# Designing a minibinder against a metal-binding protein from Enterobacteriaceae

The site on this metal-binding protein from Enterobacteriaceae poses a mixed chemical problem. Its helices and loops place small, nonpolar side chains close to acidic ones, so a binder has to cover greasy surface while accommodating nearby carboxylates. The starting binder is an 89-residue helical miniprotein. All structures and binding effects here are predicted by computation, not measured.

Target sequence: MKTGPLNESELEWLDDILTKYNTDHAILDVAELDGLLTAVLSSPQEIEPEQWLVAVWGGADYVPRWASEKEMTRFMNLAFSTYGRYRRASERIPGAV

Starting binder: MSELQERIEEIAEELKAIFARRAYENGESSIRQNAIMYAVYRYAQSAVRGRASRRIVERLKRYAEKLEDDPEVKSLAEELIELIEELLA

Each candidate is compared with the parent sequence, meaning the best design up to that point. Edits always refer to binder residues.

## F19E+A35E+Y43R

This candidate ranks far lower than the parent sequence and has no reliable docked structure. In the parent, F19 in helix 1 rests on target T38 and A39. In helix 2, A35 sits against target G35 and L36, and Y43 hydrogen-bonds to target D29. Putting carboxylates at nonpolar contacts is probably costly, but no single edit can be blamed.

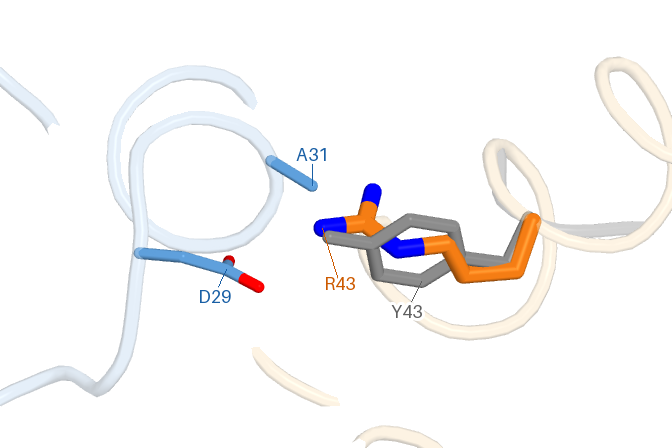
Y43R, laid onto the parent's pose near target D29 and A31, with the old side chain gray, the new one orange and target residues blue. Only one of the repeated predictions is pictured each time, with dashes for its possible hydrogen bonds; some don't hold up in repeat predictions, and the text doesn't count them.

## R42L

R42L leaves the ranking about level, so the parent sequence stays. Leucine at this helix 2 position keeps arginine's contacts with target A31 and D34 but gives up the salt bridge to D34. That ion pair seems to add little, perhaps because water competes for both charges.

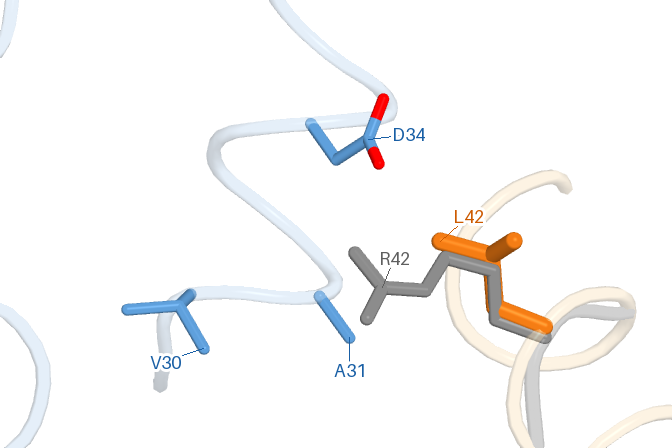
R42L beside target V30, A31 and D34.

## E28Q+R32Q+Y63L

Together these edits make a much poorer predicted binder, whose placement is uncertain. The parent's E28 hydrogen-bonds to target Q51, while R32 bonds to the backbone of target H25 and A55 and pairs with target E32. Y63, in helix 3, lies on target L28 and E32. Glutamine lacks arginine's charge and reach, which may matter, though the effects cannot be separated.

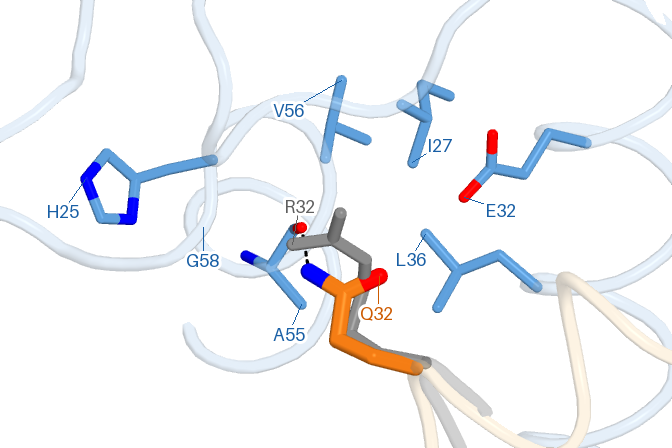
R32Q among target H25, I27, E32 and A55.

## R59F

With R59F, the design ranks lower. From helix 3, arginine forms salt bridges with target D15 and D29 and leans on target L28. Phenylalanine retains only a contact with D29. The likely problem is a nonpolar ring facing carboxylates that it can neither neutralize nor hydrogen-bond to.

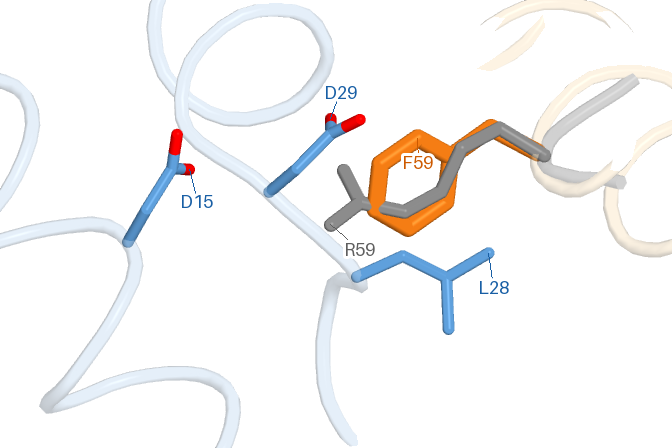
R59F with target D15, L28 and D29.

## A23Y+Y38S+Y63H

The ranking drops steeply, and no dependable complex emerges. The binder's A23 only grazes target S42, S43 and P44, so tyrosine might add either contact or crowding. Serine is too short to replace Y38 across target D34, G35 and T38, and histidine offers a smaller, more polar ring at 63. Any of these could contribute.

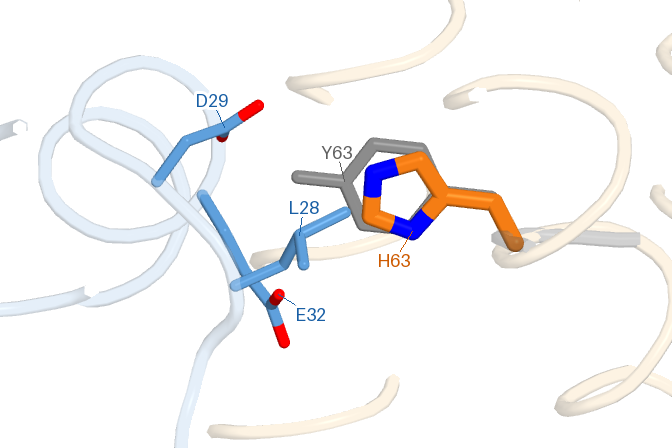
Y63H, overlaid on the parent's pose by target L28, D29 and E32.

## I31W

I31W is a far poorer predicted binder. Isoleucine in helix 2 fits against target L36, A39 and V40. Tryptophan keeps those partners and also reaches target I47, W52 and A55, but binder R32 loses contact with target I27, and binder R42 no longer rests against target D34. The bulky indole probably displaces the helix, so touching more residues need not mean fitting better.

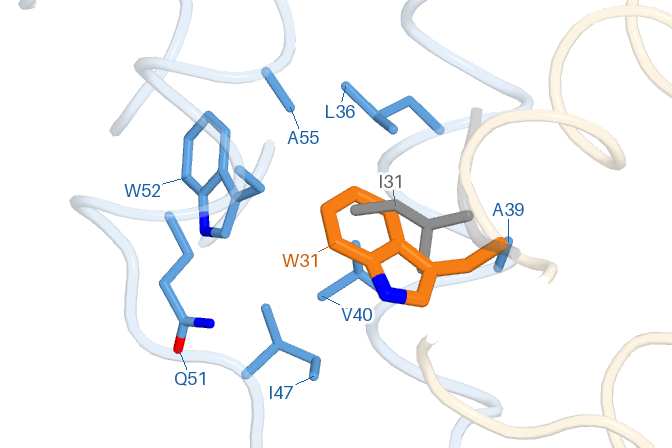
I31W amid target L36, A39, V40, I47, W52 and A55.

## F19L

Although it looks conservative, F19L ranks far lower and cannot be placed reliably on the target. The parent's phenylalanine covers target T38 and A39. Leucine is also hydrophobic, so the result suggests that the ring's size or flat shape matters as well.

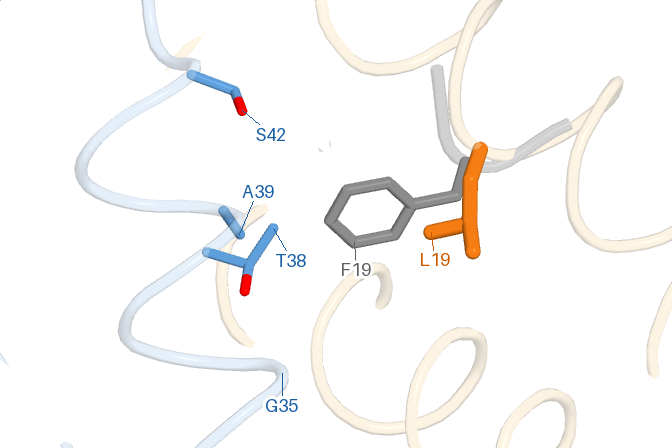
F19L facing target G35, T38, A39 and S42.

## N26S+E28F+I36T

This combination ranks higher and becomes the parent sequence. In helix 2, F28 keeps the backbone hydrogen bond to target Q45 and the contact with target I47. It trades glutamate's hydrogen bond to target Q51 for packing against Q51 and A55. T36 hydrogen-bonds to target E32, which isoleucine only brushed. Loop residue 26 has no lasting target contact before or after.

Elsewhere, binder A23 and Y24 settle onto target A39 and P44 respectively, and binder R32 gains a bond to the backbone of target A26. Binder R59 loses its salt bridge to target D15, and binder R62 its hydrogen bond to target N22. Both the new ring and the new hydroxyl make chemical sense, but the credit belongs to the whole set.

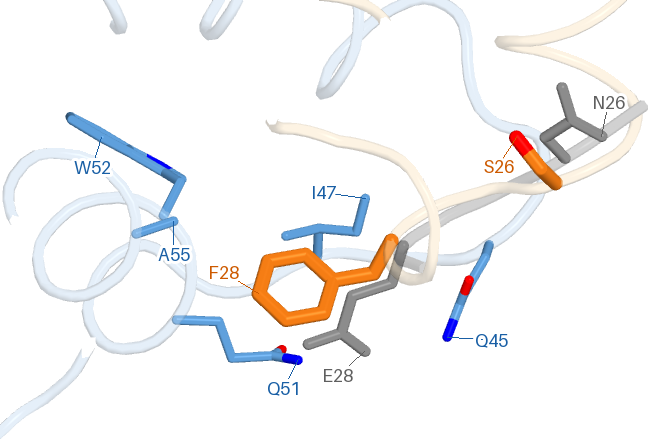
E28F and N26S, with target Q45, I47, Q51, W52 and A55.

## A23K+F28Y+R32F

The result is a much poorer predicted binder with no trustworthy binding mode. Lysine puts a charge where binder A23 meets target A39, and tyrosine adds a hydroxyl to the ring lying on target I47, Q51 and A55. Phenylalanine cannot make R32's side-chain hydrogen bonds to the target backbone. That loss is a plausible cause, but it is not isolated here.

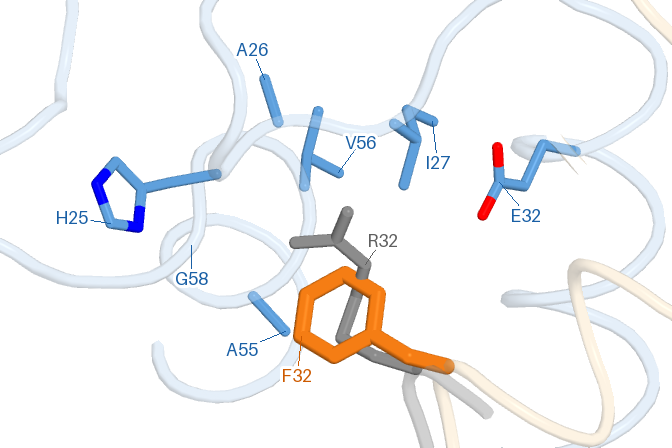
R32F near target H25, A26, I27 and A55.

## F19H

F19H falls far below the parent sequence in rank. Where phenylalanine covers target T38 and A39, histidine only skims T38, and binder Y24 also comes away from target P44. Taken with the leucine result, this suggests that position 19 needs a ring that is both large and nonpolar.

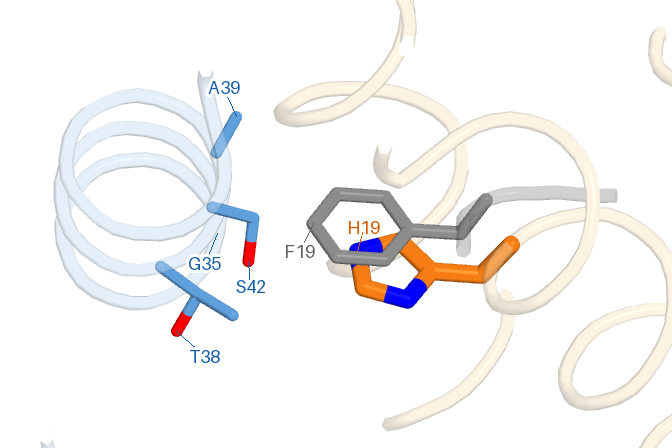
F19H opposite target T38 and A39.

## A39I

Here too the candidate ranks far lower, without a convincing docked structure. The binder's A39, in helix 2, lies directly against target A31 and E32. There is probably room for a methyl group but not for branched isoleucine.

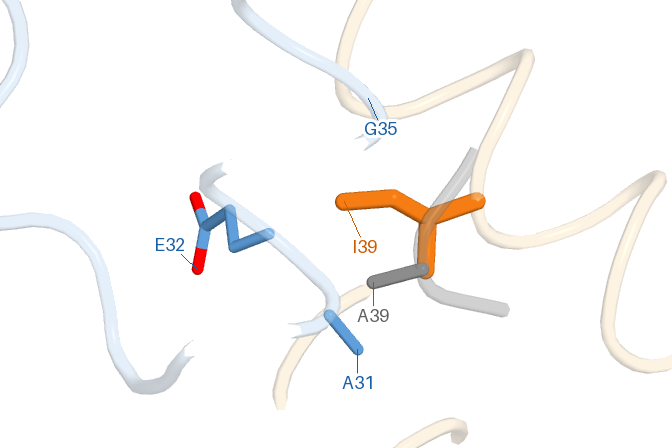
A39I next to target A31, E32 and G35.

## A35V+R42N+Y43D

These helix 2 edits give a far poorer predicted binder whose position is unresolved. Valine adds bulk where binder A35 meets target G35 and L36. Aspartate replaces Y43's hydrogen bond to target D29 with a potentially repulsive charge. Asparagine removes R42's salt bridge, although the leucine variant tolerates that loss. Crowding and repulsion are both reasonable suspects.

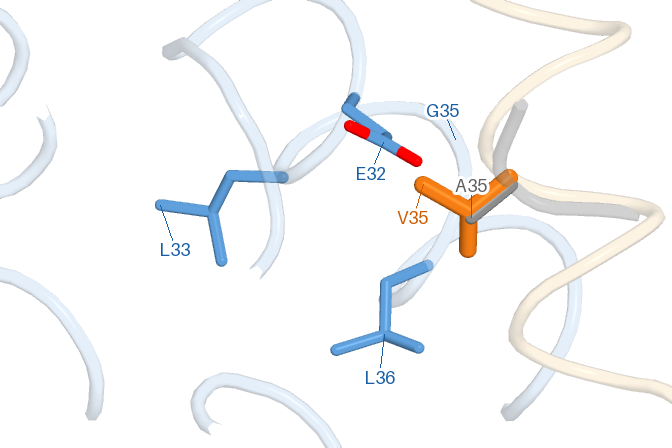
A35V, superimposed on the parent's pose beside target E32, G35 and L36.

## Y24P

Y24P is a better predicted binder and is carried forward as the parent sequence. Near the end of helix 1, tyrosine rests on target P44, whereas proline only lightly touches target S42 and P44. Binder A23 also leaves target A39. However, the backbone of binder S26 now hydrogen-bonds to target S43, and binder R62 regains its bond to target N22. Proline restricts backbone geometry, so the benefit may come from reshaping the turn into the loop.

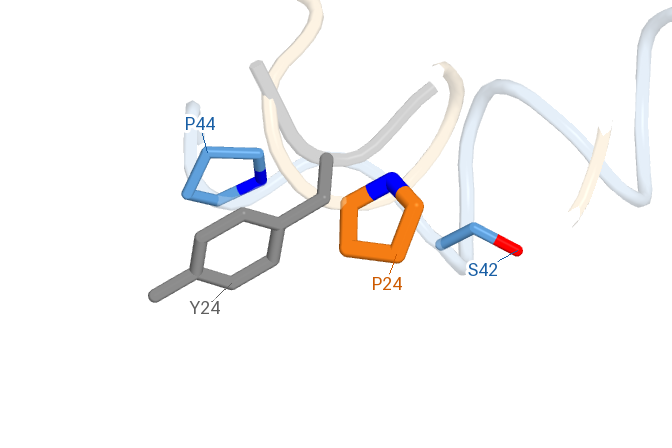
Y24P alongside target S42 and P44.

## N34L+V40A+R59H

This candidate ranks about the same and is not kept. In helix 2, leucine at 34 makes firmer contact with target A39, while position 40 has no persistent target partner either way. Histidine at 59 gives up the salt bridges to target D15 and D29, but stays on target L28 and hydrogen-bonds to D29. Set against the phenylalanine result, this hints that a polar partner for D29 may suffice, though the other edits could mask a cost.

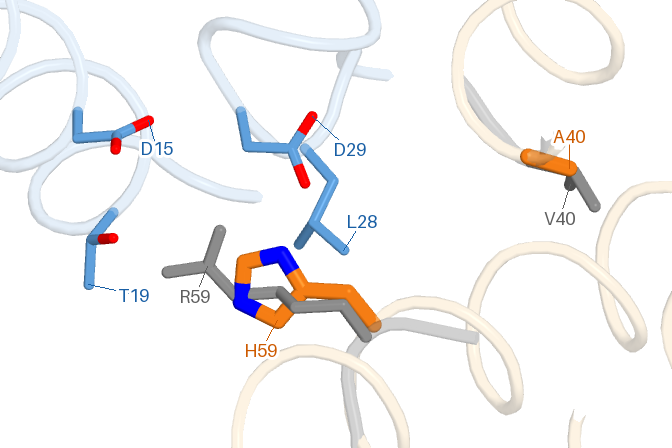
R59H and V40A, with target D15, L28 and D29.

## R32D

On its own, R32D ranks far lower. Arginine hydrogen-bonds to the backbone of target H25, A26 and A55 and lies along target A26 and I27. Aspartate makes only glancing contact with target E32, L36 and A55. It is short, cannot donate those bonds and brings negative charge near E32. A need for a long, positive donor would also fit the earlier candidates carrying glutamine or phenylalanine here.

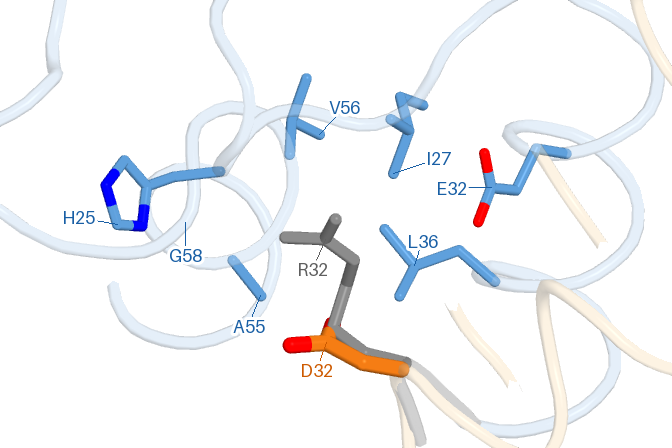
R32D surrounded by target H25, I27, E32, L36 and A55.

## Y63F

Y63F is a comparable predicted binder, and the parent sequence is retained. The ring still sits on target L28 and E32, while the hydrogen bond to target D29 goes with the hydroxyl. That bond appears dispensable. The ring may matter more, although leucine and histidine appear here only alongside other edits.

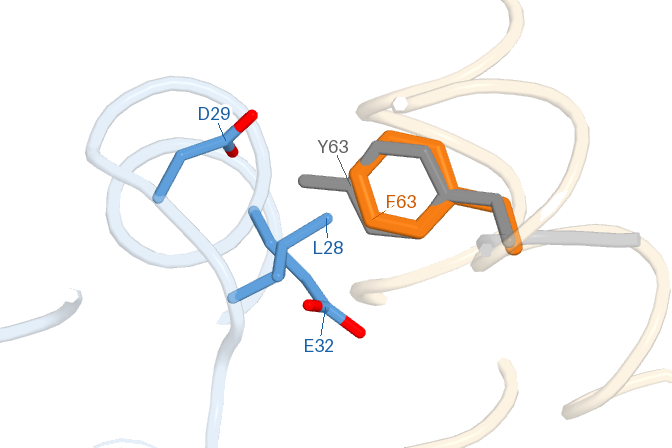
Y63F against target L28, D29 and E32.

## K66Y

Swapping K66 for tyrosine gives a poorer predicted binder. In the current parent, this helix 3 lysine forms a salt bridge with target E32, whereas tyrosine merely brushes target T23, D24 and A26. Binder R32 takes over the pairing with E32 but loses its bond to the backbone of target A55. Lysine may therefore help partly by leaving R32 free to bind there.

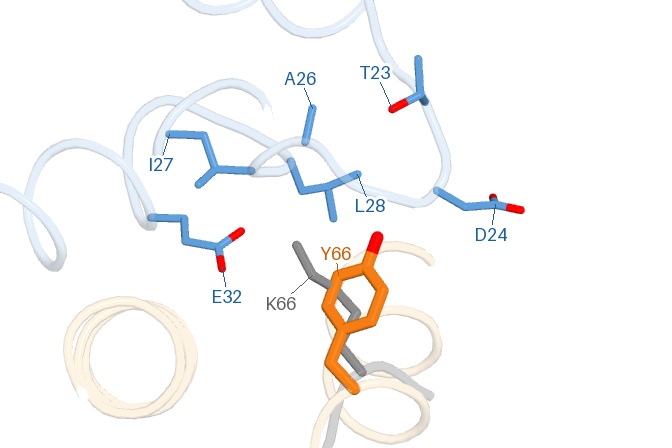
K66Y near target T23, D24, A26 and E32.

## N34L

Taken alone, N34L leaves the rank essentially unchanged and is not adopted. Leucine rests on target A39, which asparagine hardly reaches, and binder A35 gains contact with target E32. The contacts do not explain why this added packing brings no benefit.

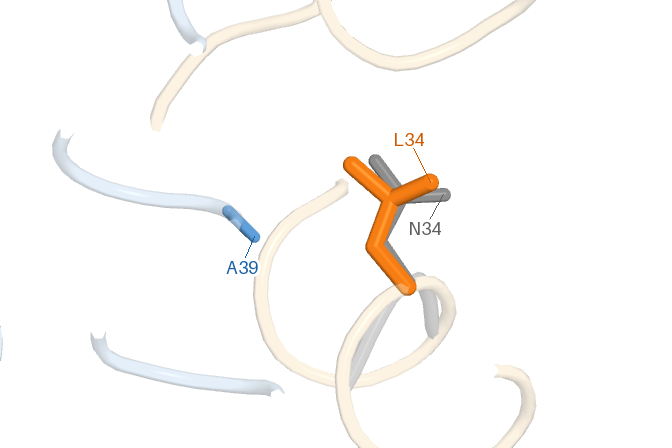
N34L beside target A39.

## E25R

E25R ranks about level with the parent sequence, which stays in place. At the end of helix 1, both side chains only graze target P44. With no charged target partner in contact, reversing the charge seems to matter little.

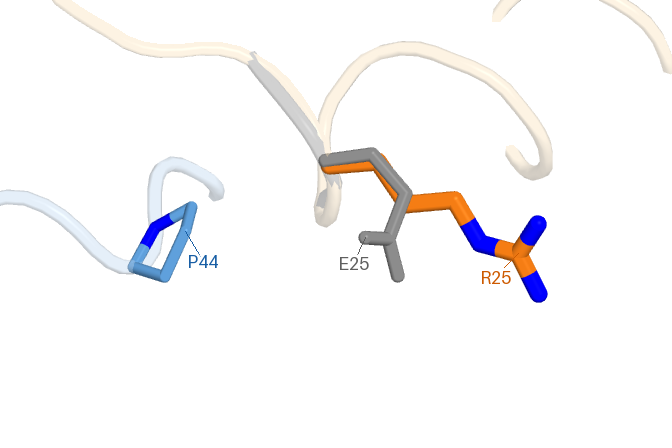
E25R near target P44.

## What this target wants from a binder

The best design carries Y24P+N26S+E28F+I36T. It ranks higher than the starting binder, and its interface is predicted with confidence.

Final binder: MSELQERIEEIAEELKAIFARRAPESGFSSIRQNATMYAVYRYAQSAVRGRASRRIVERLKRYAEKLEDDPEVKSLAEELIELIEELLA

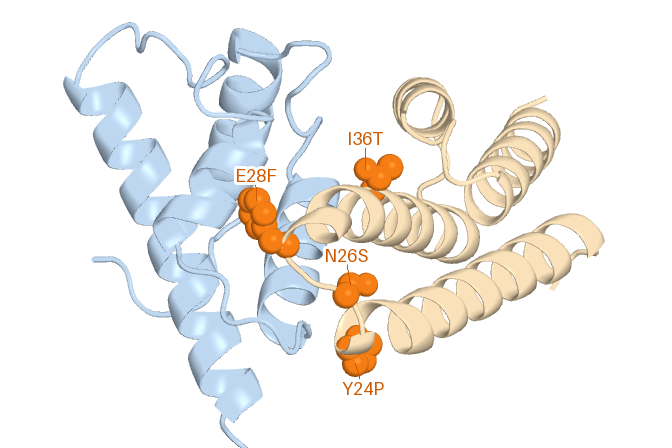
The whole final complex, with the target pale blue, the binder pale orange and side chains that differ from the start as orange spheres.

The predictions favor a closely fitted nonpolar center. On the binder, that means phenylalanine at 19 over target T38 and A39, isoleucine at 31 against target L36, A39 and V40, and alanine at 39. Small A35 and aromatic Y38 and Y43 complete this face, though they are only edited in combinations.

Around that center, the predictions favor arginine at binder position 32 for the target backbone, lysine at 66 for target E32, and a polar donor at 59 for target D29. Proline at 24 is favored, as are S26, F28 and T36 as a group. Binder position 25 tolerates a charge reversal, 34 and 42 accept leucine, and 63 can do without its hydroxyl.

The changes to avoid, by these predictions, are extra bulk at binder positions 31 or 39, a smaller or more polar side chain at 19, an acid at 32, phenylalanine at 59 and tyrosine at 66.